# Substitutions in a nanobody against bacterial germin

Target, germin: MKIIKNGTQPYIKEQLKDYFTGDVGLDMLFEADEPSNVSFGHVNFMPESRTKWHTHPRGQILIVTSGQGYIQIEGEDKEYIKCGDIVWIDANEKHWHGATKTTKMSHIAIQENKNGNNVTWLEEVSNQEYLL

Starting nanobody (both chains are numbered sequentially): QVQLVESGGGLVQVGGSLRLSCVVSGSVADNYIMGWYRQAPGKRREMVADIWTRGSTMYAGSVKGRFTISRDNAKKTSYLQMNNVKPEDTGVYYCRLFGYDDYWGQGTQVTVSS

In silico complex, binder last:
Amino acid sequence: MKIIKNGTQPYIKEQLKDYFTGDVGLDMLFEADEPSNVSFGHVNFMPESRTKWHTHPRGQILIVTSGQGYIQIEGEDKEYIKCGDIVWIDANEKHWHGATKTTKMSHIAIQENKNGNNVTWLEEVSNQEYLL
Amino acid sequence: QVQLVESGGGLVQVGGSLRLSCVVSGSVADNYIMGWYRQAPGKRREMVADIWTRGSTMYAGSVKGRFTISRDNAKKTSYLQMNNVKPEDTGVYYCRLFGYDDYWGQGTQVTVSS
Repeated sequence: MKIIKNGTQPYIKEQLKDYFTGDVGLDMLFEADEPSNVSFGHVNFMPESRTKWHTHPRGQILIVTSGQGYIQIEGEDKEYIKCGDIVWIDANEKHWHGATKTTKMSHIAIQENKNGNNVTWLEEVSNQEYLL
Repeated sequence: QVQLVESGGGLVQVGGSLRLSCVVSGSVADNYIMGWYRQAPGKRREMVADIWTRGSTMYAGSVKGRFTISRDNAKKTSYLQMNNVKPEDTGVYYCRLFGYDDYWGQGTQVTVSS
């Protein structure tokens, strides 16, 4: 059994800028040992900040832990999410998520590796796309 | 004190292959992420691939399926296998070691010729 203690890991922000737009950081990160393929992170978004467009080969679970945010699947309308919500994103669905224009948002992201691969990072979400 | 030294760059024909290596010297913690980043002339440096401590890999969409990142923790080395290279892959390739701190290599030139 492992307990991942809150507040015991460094806050990682600048090192992960290539995955995000705006002020985003991680305060908790975990990769399971074999035979599991699970990893998770607790991600903190300042207002207007968000991920790049991306895909996960085995899907992704988001658990919103504080605040309010958005999620969007490519080709679909932006959806509002808030603290307590759980989002399931299907394998290989191109999507992004982040905070609202005026509020912070934090979530746990949980995903599985497929053949070692965790994620494919795509293009930035432009300000124009974000505001639609 | 921490140094990252890239090798394996050079000239390669379109559709060809190249293997880049990065050796880390000096004292580092065990929980670092290793990565490869590239900069084409006139463009910003971009992520190509990252490999986390336990082997989870992340790729830019532009290289997925063509490039493979791997690491040998005992040798403190990361590798980037570049297959089916395209003219767009031309640039300076930088090794990165990051997590708590952020370290960069000096870069190695890759030139894809037709």

All structures and binding effects described here are predicted by computation, not measured experimentally.

## D to F at position 50, W to A at position 52, G to Y at position 99

In CDR2, D50 hydrogen-bonds to target Y19 and W52 rests against target L29 and E31. The backbone of G99, in CDR3, bonds to target Q15. As for these substitutions, the binder ends up with far worse predicted binding. No reliable pose emerges, possibly because a polar anchor and a large packing surface disappear together. The starting design remains the template.

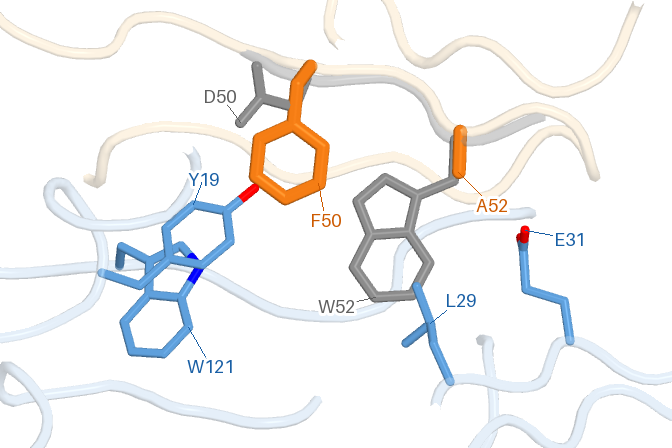
Positions 50 (D to F) and 52 (W to A) on the earlier pose near target Y19, L29 and E31, with old side chains gray, new ones orange and target residues blue. Dashes in these pictures mark polar contacts in a single prediction; the discussion ignores those that don't recur across predictions.

## W to Y at position 52, T to V at position 53, G to N at position 99

W52 covers target L29 and E31, T53 grazes E31, and G99 bonds to target Q15. What happens to predicted binding is that it goes up, and this candidate becomes the template. The new residues keep those contacts, and binder R54 adds packing against target D33. A smaller ring apparently suffices at 52, but no single substitution can be credited.

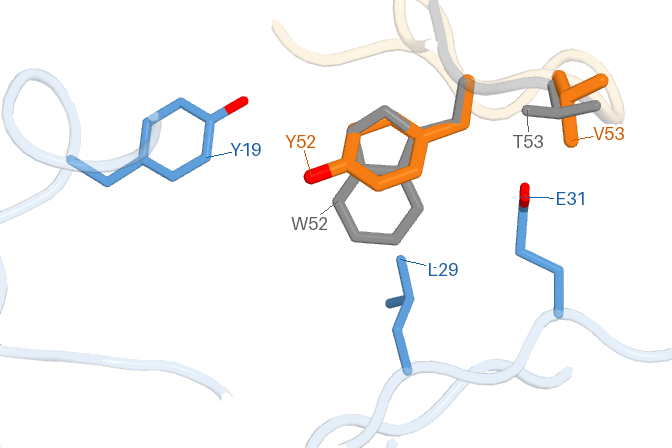
Positions 52 (W to Y) and 53 (T to V) with target Y19, L29 and E31.

## R to N at position 96, Y to A at position 100

In CDR3, R96 lies against target Q15 and bonds to its backbone, while Y100 contacts target P10 and Q15. The predicted binding outlook is strongly negative, with no dependable pose. The shorter side chains may fail to reach this target loop.

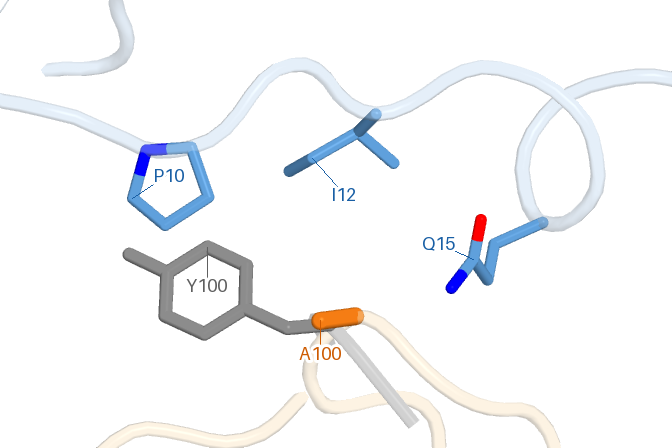
Position 100 (Y to A) on the earlier pose with target P10, I12 and Q15.

## G to S at position 55, D to P at position 101

G55 only brushes target E31 and G116, and D101 brushes target Q15. After these substitutions, the binder is predicted to bind far more loosely, without a credible pose. Such light contacts do not explain the loss, though replacing glycine or introducing proline could distort either loop.

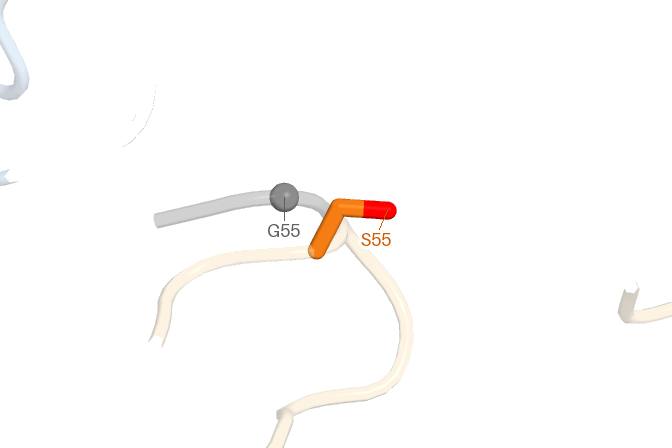
Position 55 (G to S), with no target residue near enough to draw.

## Y to R at position 52, G to S at position 55, N to D at position 99

Y52 sits on target L29 and E31, G55 lies near E31, and N99 bonds to target Q15. With the template as the baseline, this candidate sharply lowers predicted affinity and has no reliable pose. Arginine may suit the nonpolar L29 poorly, although the repeated glycine replacement is also suspect.

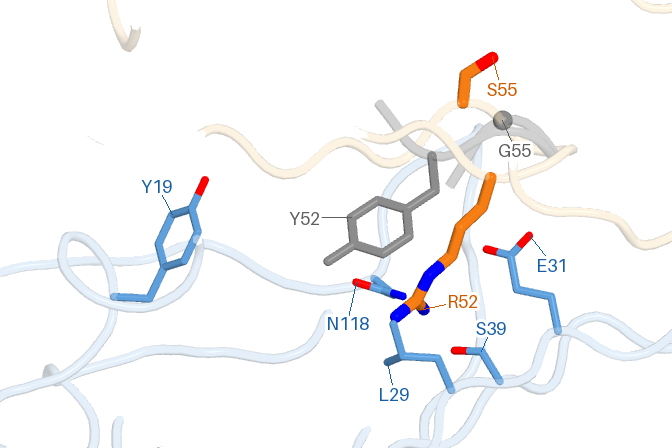
Positions 52 (Y to R) and 55 (G to S) with target Y19, L29 and E31.

## R to E at position 54, F to Q at position 98

R54 contacts target E31 and forms a salt bridge with target D33, while F98 leans on target Q15. As for this pair, the binder ends up much weaker in prediction, and its pose is uncertain. Glutamate probably replaces attraction to the acidic patch with repulsion.

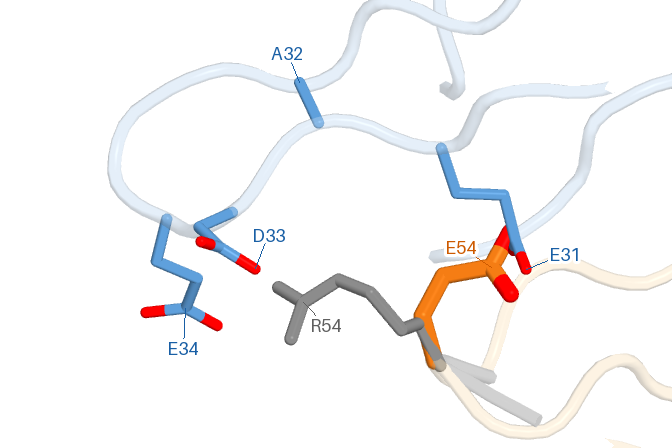
Position 54 (R to E) on the earlier pose with target E31, D33 and E34.

## S to L at position 56, Y to F at position 100, D to Y at position 101

S56, in CDR2, hydrogen-bonds to target E31 and N113. Y100 contacts target P10 and Q15, and D101 grazes Q15. What happens to modelled binding is that it falls steeply, leaving no trustworthy pose. Leucine lacks serine's hydroxyl and may crowd this polar site.

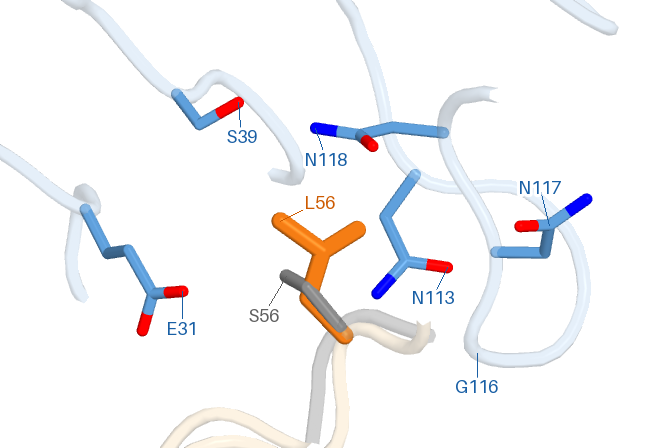
Position 56 (S to L) with target E31, S39 and N113.

## T to S at position 57, Y to F at position 59, Y to L at position 100

In CDR2, T57 pairs backbones with target G116 and N118 and bonds to target N117. Y59 pairs likewise with target V119 and W121, and Y100 contacts target P10 and Q15. The predicted binding outlook is neutral, so the template stays. S57 loses the N117 bonds, F59 adds packing there, and L100 keeps both contacts. The backbone pairing survives, which probably explains the tolerance.

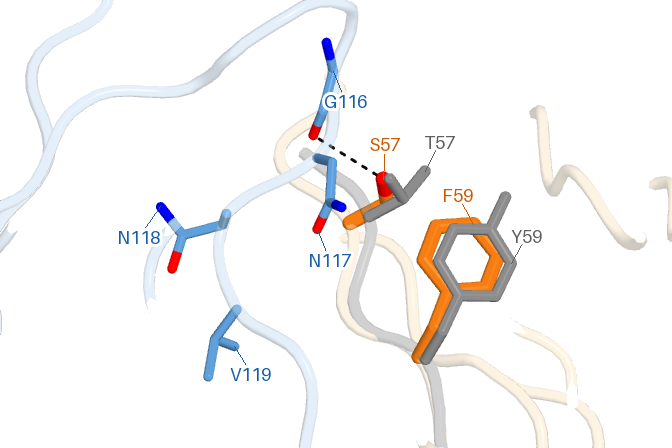
Positions 57 (T to S) and 59 (Y to F) with target G116 through V119.

## I to V at position 33, Y to F at position 52, T to A at position 57

I33, in CDR1, has no persistent target contact. Y52 covers target L29 and E31, and T57 bonds to target G116, N117 and N118. After these substitutions, the binder is predicted to bind tighter, and it becomes the template. V33 stays clear of the target, F52 retains only L29, and A57 keeps just the backbone pairing, suggesting that neither hydroxyl is essential. New contacts join binder V53 to target E31, S56 to target N118 and Y59 to target N117. Others lapse, so the source of the gain is unclear.

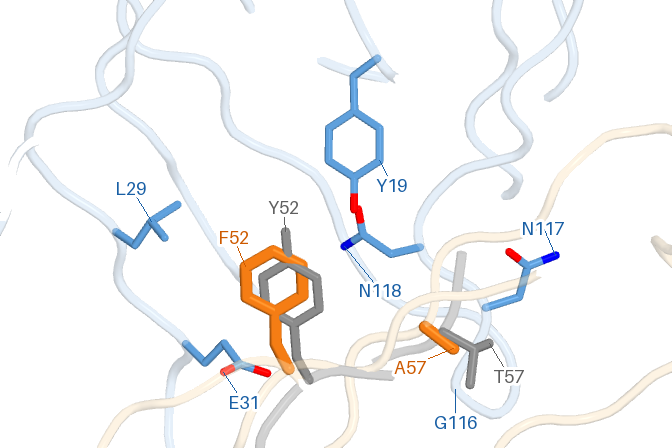
Positions 57 (T to A) and 52 (Y to F) with target L29, E31, G116 and N118.

## G to N at position 55, F to I at position 98

The G55 backbone now bonds to target E31, and F98 rests on target Q15 and L16. With the template as the baseline, this pair greatly lowers predicted affinity. N55 loses the bond, I98 loses L16, and binder N99 and Y100 release Q15. Glycine may permit the CDR2 turn, while the phenyl ring may hold CDR3 in place.

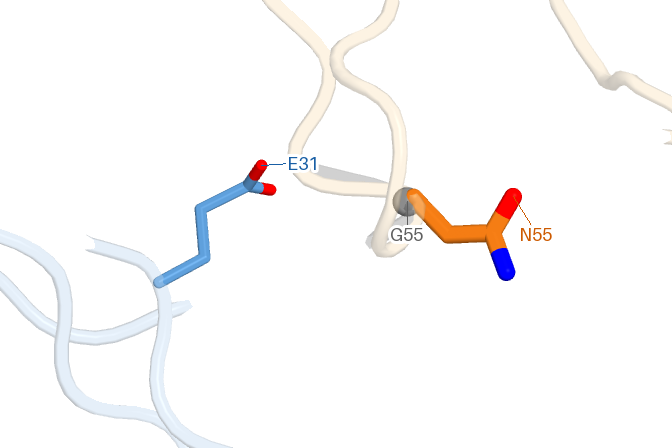
Position 55 (G to N) with target E31.

## F to M at position 52, Y to T at position 100

F52 contacts target L29, and Y100 lies on target P10 with its backbone bonded to target Q15. As for these substitutions, the binder ends up with better predicted binding and becomes the template. M52 reaches both L29 and E31 on the target, perhaps through its flexibility, while T100 preserves both contacts. Neither position appears to need a ring.

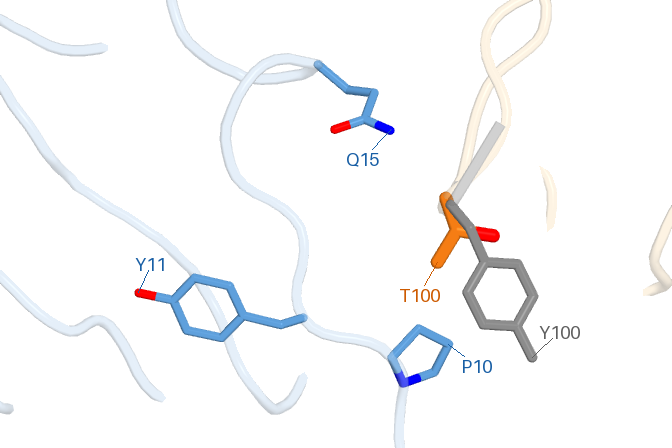
Position 100 (Y to T) with target P10, Y11 and Q15.

## V to N at position 53, R to K at position 54, A to H at position 57

The V53 backbone bonds to target E31, R54 forms its salt bridge with target D33, and A57 pairs with target G116 and N118. What happens to predicted binding is that it stays roughly put, and the template is retained. N53 keeps the backbone bond, and K54 keeps the salt bridge but sits near the like-charged target K2. H57 adds contacts with target G116 and N117 without evident net benefit.

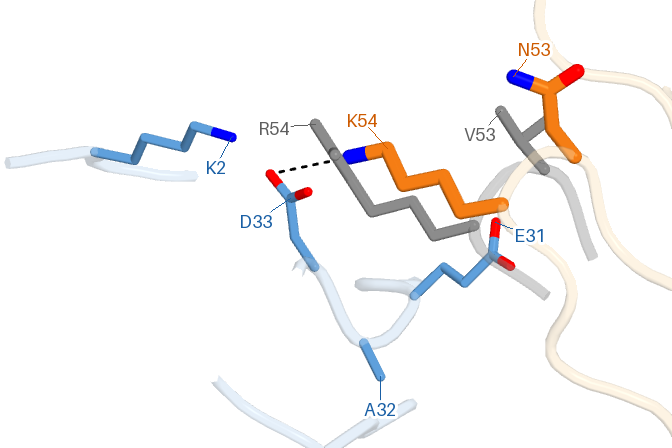
Positions 54 (R to K) and 53 (V to N) with target K2, E31 and D33.

## R to I at position 54, Y to L at position 59, D to E at position 102

R54 engages target E31 and D33, Y59 contacts target N117, V119 and W121, and D102, in CDR3, touches target Q15. The predicted binding outlook is strongly negative, and no convincing pose forms. Loss of the salt bridge is one plausible cause.

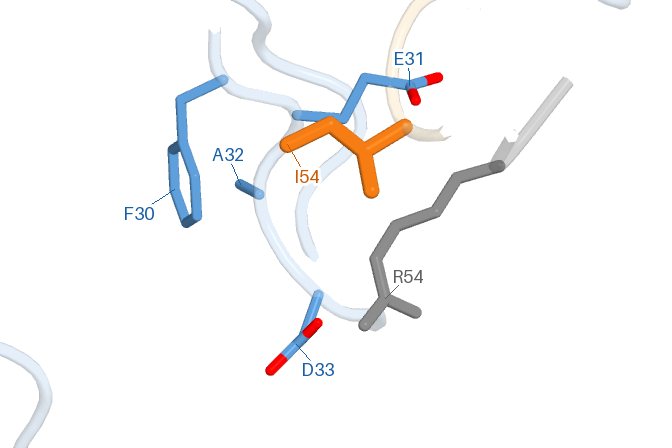
Position 54 (R to I) on the earlier pose with target E31, A32 and D33.

## R to D at position 54, S to R at position 56

R54 pairs with the charge of target D33, while S56 bonds to target E31 and N113 and touches target N118. After these substitutions, the binder is expected to bind much more loosely, with no reliable pose. Aspartate likely repels the acidic patch, and arginine may be too large for serine's site.

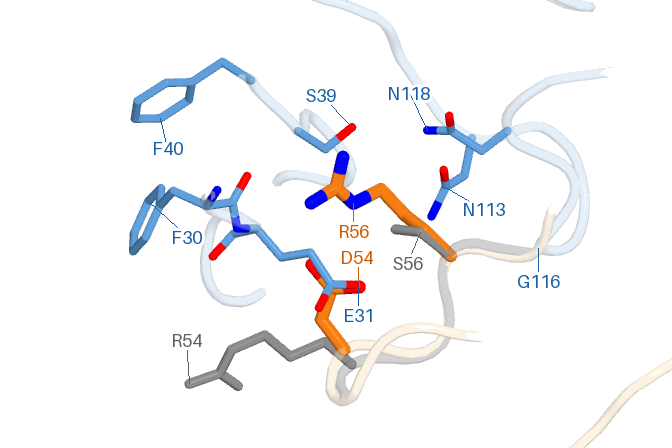
Positions 56 (S to R) and 54 (R to D) on the earlier pose with target E31, N113 and N118.

## S to A at position 56, R to K at position 96, D to S at position 101

S56 bonds to target E31 and N113, R96 grips target Q15, and D101 grazes it. With the template as the baseline, this candidate lowers predicted affinity. A56 loses the side-chain hydrogen bonds, K96 and S101 only skim Q15, and binder N99 releases it. Weaker anchoring of both loops probably accounts for the decline.

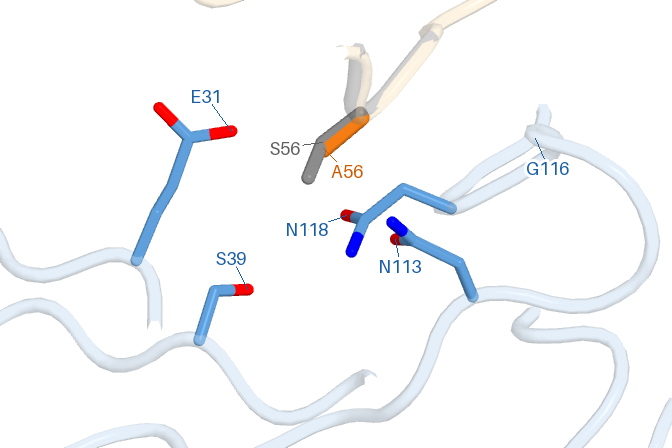
Position 56 (S to A) with target E31, S39 and N113.

## Final design and target preferences

The best design carries V33, M52, V53, A57, N99 and T100. It is predicted to bind far better than the starting nanobody, with a confidently modelled interface.

Final sequence: QVQLVESGGGLVQVGGSLRLSCVVSGSVADNYVMGWYRQAPGKRREMVADIMVRGSAMYAGSVKGRFTISRDNAKKTSYLQMNNVKPEDTGVYYCRLFNTDDYWGQGTQVTVSS

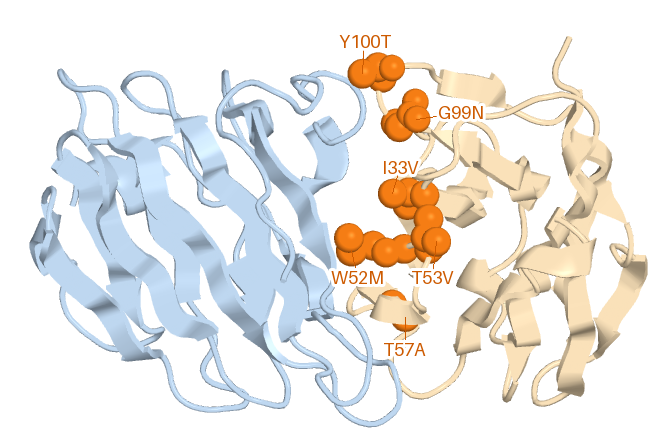
The final complex, with the target pale blue, the binder pale orange and side chains that differ from the start as orange spheres.

Because substitutions come in groups, each preference is an inference. In CDR2, the predictions favor a sizeable uncharged residue at 52 against target L29, a positive charge at 54 beside target D33, glycine at 55, and serine at 56 for target E31 and N113. Positions 57 and 59 pair with target G116, N118, V119 and W121 through the backbone, so 57 accepts varied side chains and 59 takes tyrosine or phenylalanine. Binder D50 and M58 meet target Y19, while the untested framework residues M47, G61 and K64 contact the target around D18, T120 and W121.

In CDR3, the predictions favor R96, F98, N99 and D102 around target Q15, with threonine, leucine or tyrosine at 100 against target P10. They argue against acidic or nonpolar residues at 54, any side chain at 55, bulk or hydroxyl loss at 56, and shortening R96 or F98.